Substitutions in a minibinder against a KaiB family protein

The target is a circadian clock KaiB family protein from Aquisalimonas lutea, or possibly one domain of it. The site combines helical stretches with neighbouring loops and mixes hydrophobic side chains with threonines and arginines. The binder has 90 residues.

Target sequence: MSQVQSANTTLTLFVTGRAPRSERARAHLHAILREIGRDVESVREIDLLQQPLLTIEYGIFATPALLREDTADSRTILYGDLSDNASLRRFLLESDQ

Starting binder sequence: MKISLAGAVIIILEVLQEVLGVNYDKALKEARKLAKKNKQYISEEQFEILARDWIEAFSSFLPDEKEAEKLEKEFFDNAKKYLRDYLKKQ

Predicted starting complex, target first:
């Protein structure tokens, strides 16, 4: 499996406390990151119950949400509990050169 | 009918404060300032999805499923009332 360089990519997981869908998303994300050899601690996690204004500032329309930011003004968001492994894997590896 | 994302967050926080007693006064003050500039909109269906994510953060810790269902019903009954009032002002 080819791993594209993602050193400039930032991953942020938006959650609402310990809501069941948020906990599932965290578990799915961590499992896939381990599978592809990436550090699970590299993902920034924001709890919107503690910082509700970030919902507005980041434009988060549903939780959980996984935000990927490349170095340019390129942002993509994957919504849901991340249970579709193929979609999540594709989302994480999309920046292939 | 659409609601702004800032309006949706304000409604959710107000209802959480009313139903659960959580204090969001600071966040609400700032959210109302952001609402003046917010141009992002969501549908009523998206509002319900967003609101459910937030109430489930609290209801999922209740040991009795009937108590959790009662809390969610109270939350959504209030959220629908606030949403109707918001839509009337448009």
């Amino acid at each position: 499996m080819s791993q594209v360089q993602s050193a400039n990519t930032t991953l942020t997981l938006f959650v609402t406390g310990r809501a069941p869908r948020s906990e599932r998303a965290r578990a799915h994300l961590h499992a896939i990151l381990r599978e592809i050899g990436r550090d699970v601690e590299s993902v920034r996690e924001i709890d919107l119950l503690q910082q509700p204004l970030l919902t507005i500032e980041y434009g988060i329309f549903a939780t959980p949400a996984l935000l990927r930011e490349d170095t340019a003004d390129s942002r993509t968001i994957l919504y849901g509990d991340l249970s579709d492994n193929a979609s999540l894997r594709r989302f994480l590896l999309e920046s292939d050169q | 009918m659409k609601i702004s994302l800032a309006g949706a967050v304000i409604i959710i926080l107000e209802v959480l404060q009313e139903v659960l007693g959580v204090n969001y006064d600071k966040a609400l003050k700032e959210a109302r300032k952001l609402a003046k500039k917010n141009k992002q909109y969501i549908s009523e269906e998206q509002f319900e999805i967003l609101a459910r994510d937030w109430i489930e953060a609290f209801s999922s810790f209740l040991p009795d499923e009937k108590e959790a269902e009662k809390l969610e019903k109270e939350f959504f009954d209030n959220a629908k009332k606030y949403l109707r009032d918001y839509l009337k002002k448009q």

At the start, the binder's first two helices rest on a target patch that includes P52, L53, T55, I56 and F61. Its third helix lies against target T16, L48 and L49 and reaches R18, P20, R21 and T63. Every structure and every effect on binding described here is computed rather than measured. All substitutions are in the binder, and each design is built on, and compared with, the best design so far.

With Y24H+F58Y, predicted affinity falls. Binder Y24, in a loop, grazes target L49 and P52, whereas histidine keeps no steady contact. Position 58, in the third helix, touches target L49 as either phenylalanine or tyrosine. The lost loop contact or the added hydroxyl could be responsible.

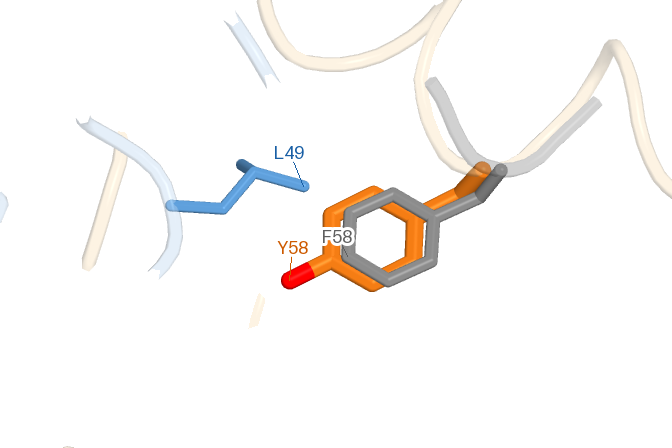
F58Y beside target L49, with the old side chain in gray, the new one in orange and target residues in blue. In every panel, a dashed line is a polar contact in that particular model; the discussion ignores those that don't recur across predictions.

Y24Q alone makes predicted affinity fall sharply. No reliable bound arrangement emerges, so glutamine's contacts can't be described. The tyrosine ring seems to matter more than its light touch on target L49 and P52 suggests, perhaps by also supporting the binder's loop.

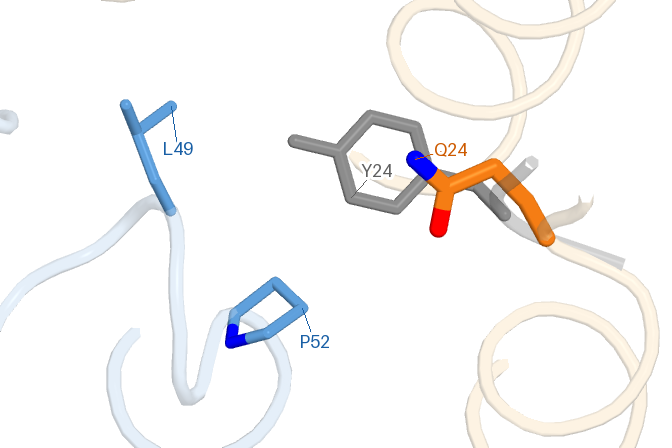
Y24Q with target L49 and P52.

Predicted affinity falls with L5I+Y41T. Isoleucine in the first helix keeps leucine's contacts with target T55, G59 and F61 and adds I56, while loop position 41 has no steady contact either way. Binder N38 and Q46 gain contacts too, but binder D53 loses its backbone hydrogen bond to target T16 and its packing on T63, and binder S60 leaves target P20. The gains apparently don't make up for loosening the third helix.

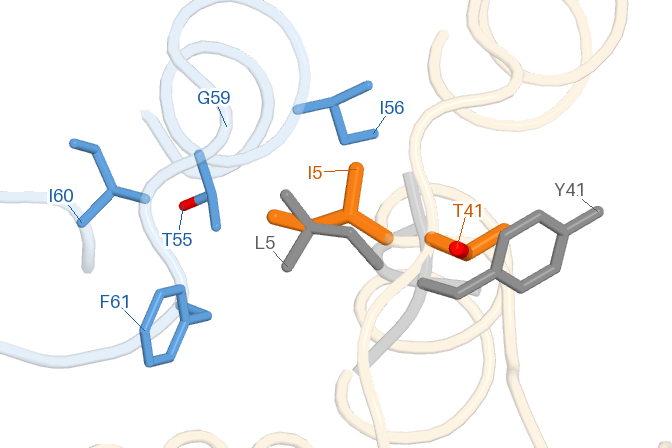
L5I+Y41T with target T55, I56, G59, I60 and F61.

For D25P+F61K, predicted affinity rises, and this becomes the best design so far. Position 25 has no steady target contact before or after, and lysine gives up the contact that binder F61, in the third helix, made with target R18. The contacts at these positions don't explain the gain. Proline may steady the start of the second helix, or lysine may suit an exposed spot better, but neither is tested alone.

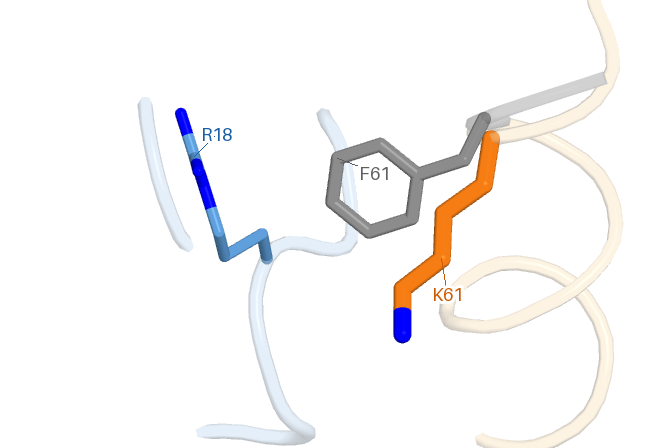
F61K near target R18.

V9E+E30Q brings a large fall in predicted affinity, and the complex can no longer be modelled with confidence. Binder V9, in the first helix, was against target T55 and I56, and binder E30, in the second, against target L53. A charge in the valine's hydrophobic contact is the likelier problem, though the pair can't be separated.

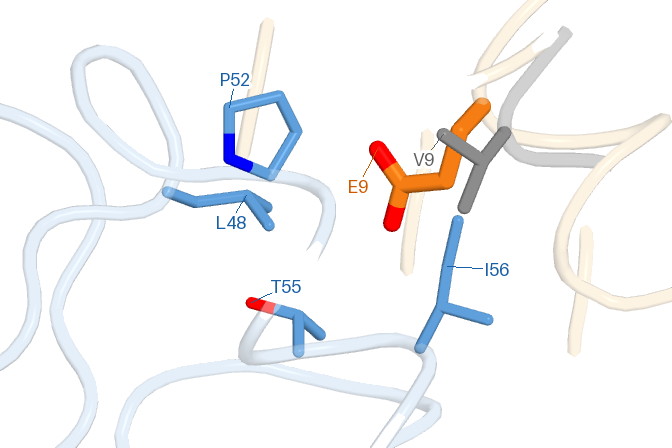
V9E with target L48, P52, T55 and I56.

With F58V, predicted affinity falls steeply. The phenylalanine lay against target L49, and the variant has no dependable placement. Valine is shorter and less comfortable in a helix, so it may fail to cover that leucine or to support the binder's fold.

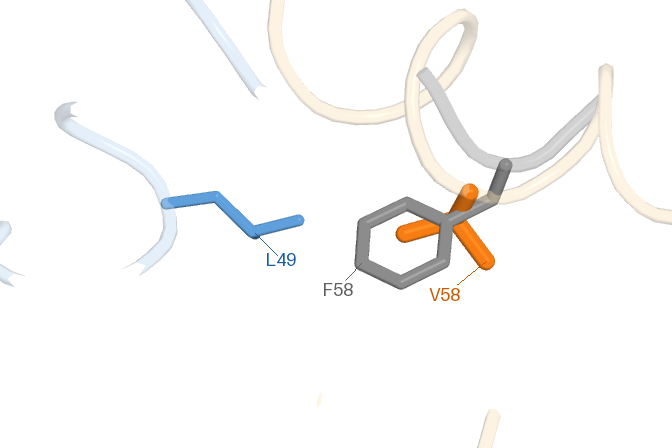
F58V beside target L49.

Predicted affinity falls a long way with W54E+E56S, which leaves the binding geometry uncertain. Both positions are in the third helix. Binder W54 covered target T16, L48, L49 and P52, while binder E56 only brushed target A19, P20 and R21. Burying a carboxylate against two leucines would be costly, making position 54 the main suspect.

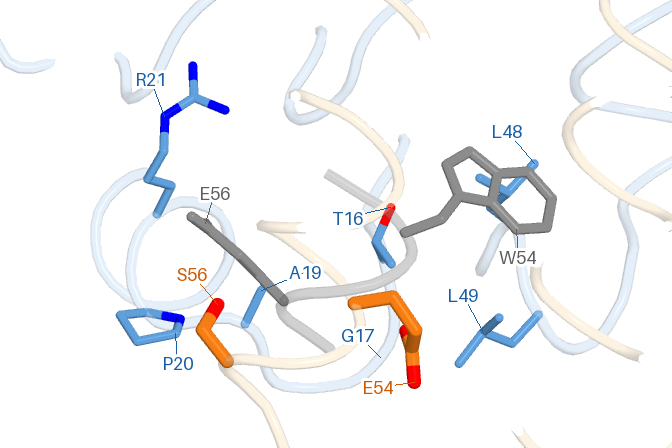
W54E+E56S with target T16, G17, A19, P20, R21, L48 and L49.

E30D leaves predicted affinity about the same and is not kept. Aspartate still touches target L53, so this contact doesn't seem to need glutamate's extra length.

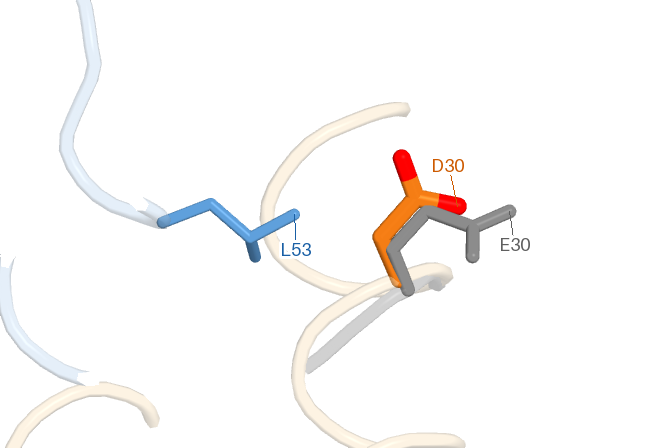
E30D beside target L53.

A6F causes a large fall in predicted affinity. The alanine, in the first helix, sits against target I56, and with phenylalanine no convincing complex forms. The helix probably approaches too closely to leave room for a ring, however hydrophobic the surface.

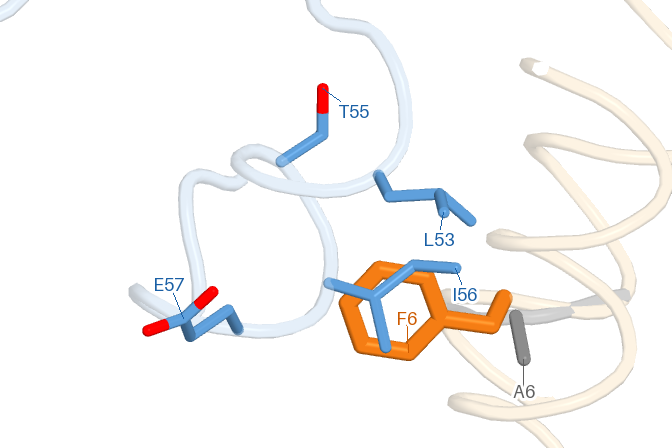
A6F laid onto the earlier design's pose, with target L53, T55, I56 and E57.

On its own, W54Q makes predicted affinity fall sharply. The binder again has no trustworthy placement once tryptophan's cover over target T16, L48, L49 and P52 is gone. Glutamine is neutral, so the trouble here seems to go beyond charge to the loss of a broad nonpolar surface.

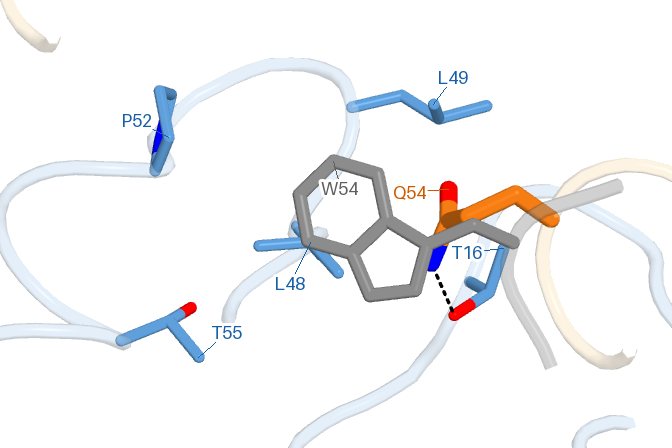
W54Q with target T16, L48, L49, P52 and T55.

With V9S+S60N, predicted affinity falls heavily. The binder adopts a different pose, in which position 9 meets target F61 instead of T55 and I56. Position 60, in the third helix, loses target P20. Both polar replacements for V9 accompany large losses, suggesting that the valine helps seat the first helix, but each comes with a second substitution.

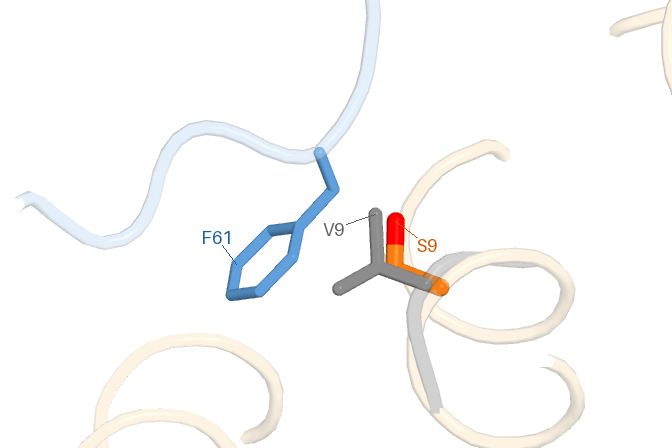
V9S with target F61, the old binder laid onto the new pose.

Predicted affinity falls with Y24K. In the best design so far, binder Y24 hydrogen bonds to the backbone of target L49 and leans on P52. Lysine keeps the hydrogen bond but loses the proline contact, and binder D53 loses its backbone bond to target T16. As with glutamine, hydrogen bonding ability alone seems a poor replacement for the tyrosine ring.

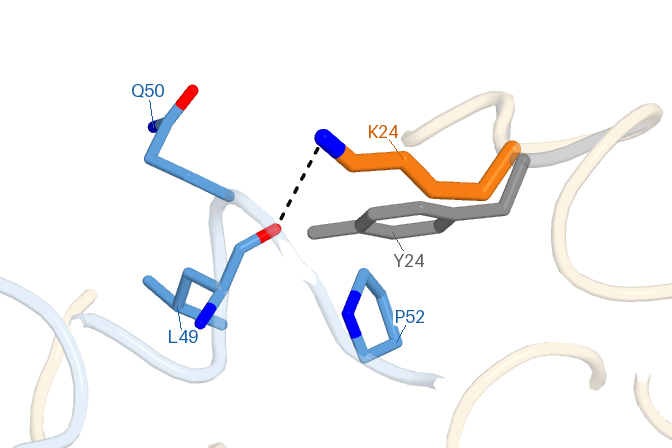
Y24K with target L49, Q50 and P52.

N78K makes no real difference to predicted affinity and is not carried forward. That fits its place in the fourth helix, where neither side chain steadily touches the target.

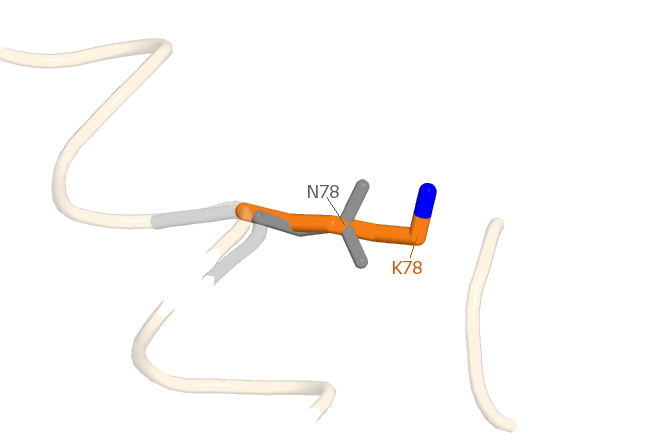
N78K, with no target residue close enough to be drawn.

With W54F, predicted affinity rises, making this the best design so far. Phenylalanine keeps target T16, L48 and L49 but lets go of P52. Binder Q46 now rests on target F61 and hydrogen bonds to its backbone, while binder Q40 loses that residue, and binder D53 gains target A62. The smaller ring may let the third helix settle better while preserving the nonpolar cover that glutamate and glutamine can't supply.

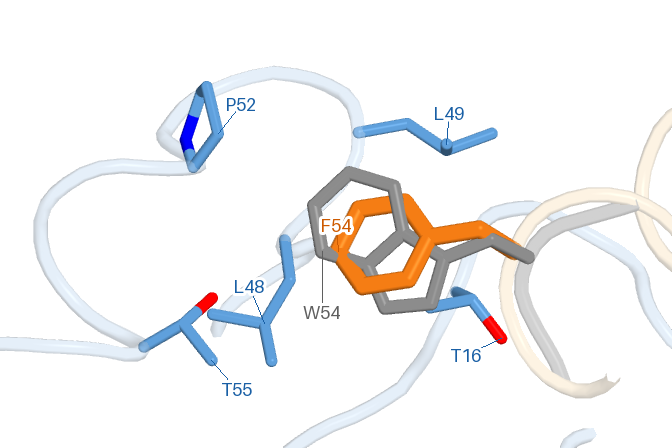
W54F with target T16, L48, L49, P52 and T55.

Predicted affinity holds roughly level with D53S+A57G, both in the third helix, and the pair is not kept. Serine loses aspartate's salt bridge to target R21, but keeps hydrogen bonds to target T16 and the T63 backbone and adds one to T63's side chain. Glycine only skims target L49, where alanine made firm contact. Nearby contacts are traded too: binder I49 gains target A62 and binder F54 moves from target T16 to P52, while binder Q46 loses its hydrogen bond and binder S60 leaves target P20. Gains and losses may cancel, and the salt bridge looks dispensable in this combination.

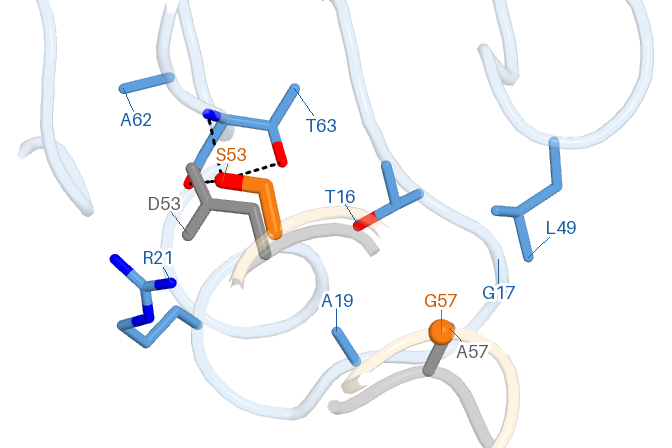
D53S+A57G with target T16, G17, A19, R21, L49, A62 and T63.

S60A leaves predicted affinity essentially unchanged and is not adopted. Alanine touches target P20 as serine does, so the hydroxyl appears to add little.

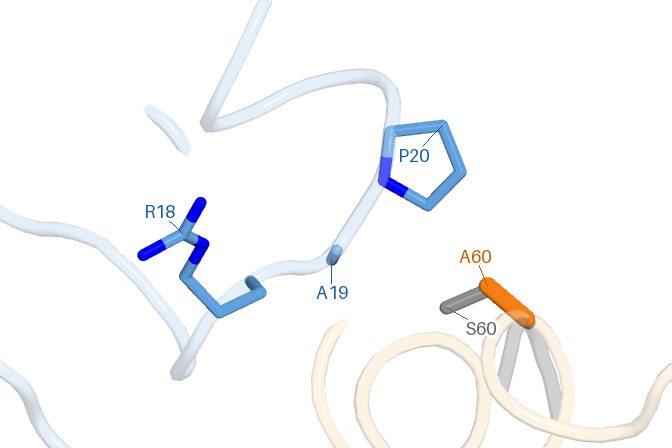
S60A with target R18, A19 and P20.

The best design overall carries D25P+F61K+W54F. Its predicted affinity is far above that of the starting binder, and its interface is modelled with confidence.

Final binder sequence: MKISLAGAVIIILEVLQEVLGVNYPKALKEARKLAKKNKQYISEEQFEILARDFIEAFSSKLPDEKEAEKLEKEFFDNAKKYLRDYLKKQ

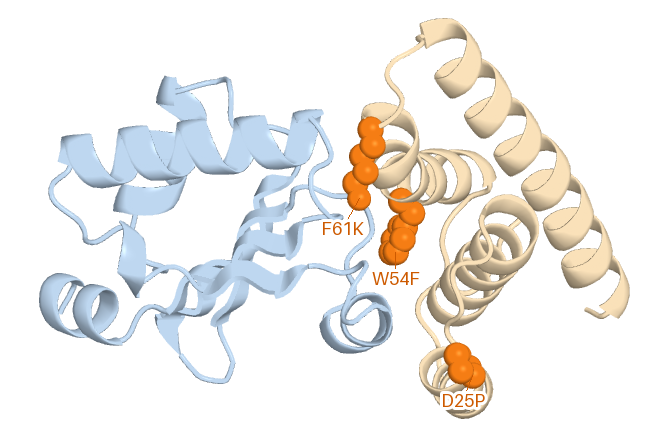
The whole final complex, with the target in pale blue, the binder in pale orange and the side chains that differ from the start as orange spheres.

The predictions favor aromatic side chains around target L48, L49 and P52. That means phenylalanine over tryptophan at binder 54, phenylalanine at 58, and tyrosine at 24, where it combines packing with a hydrogen bond to the target backbone. Against target T55, I56 and F61, they favor keeping the first helix's compact hydrophobic face of L5, A6 and V9.

At the polar edge, the favored designs keep hydrogen bonds from binder 53 to target T16 and T63, with the R21 salt bridge apparently optional. Binder 30 accepts either acidic residue and binder 60 either serine or alanine, while proline at 25 and lysine at 61 are favored as a pair. The predictions argue against polar side chains at binder 54 and probably 9, a bulky ring at 6, a short branched residue at 58, and replacing the tyrosine at 24.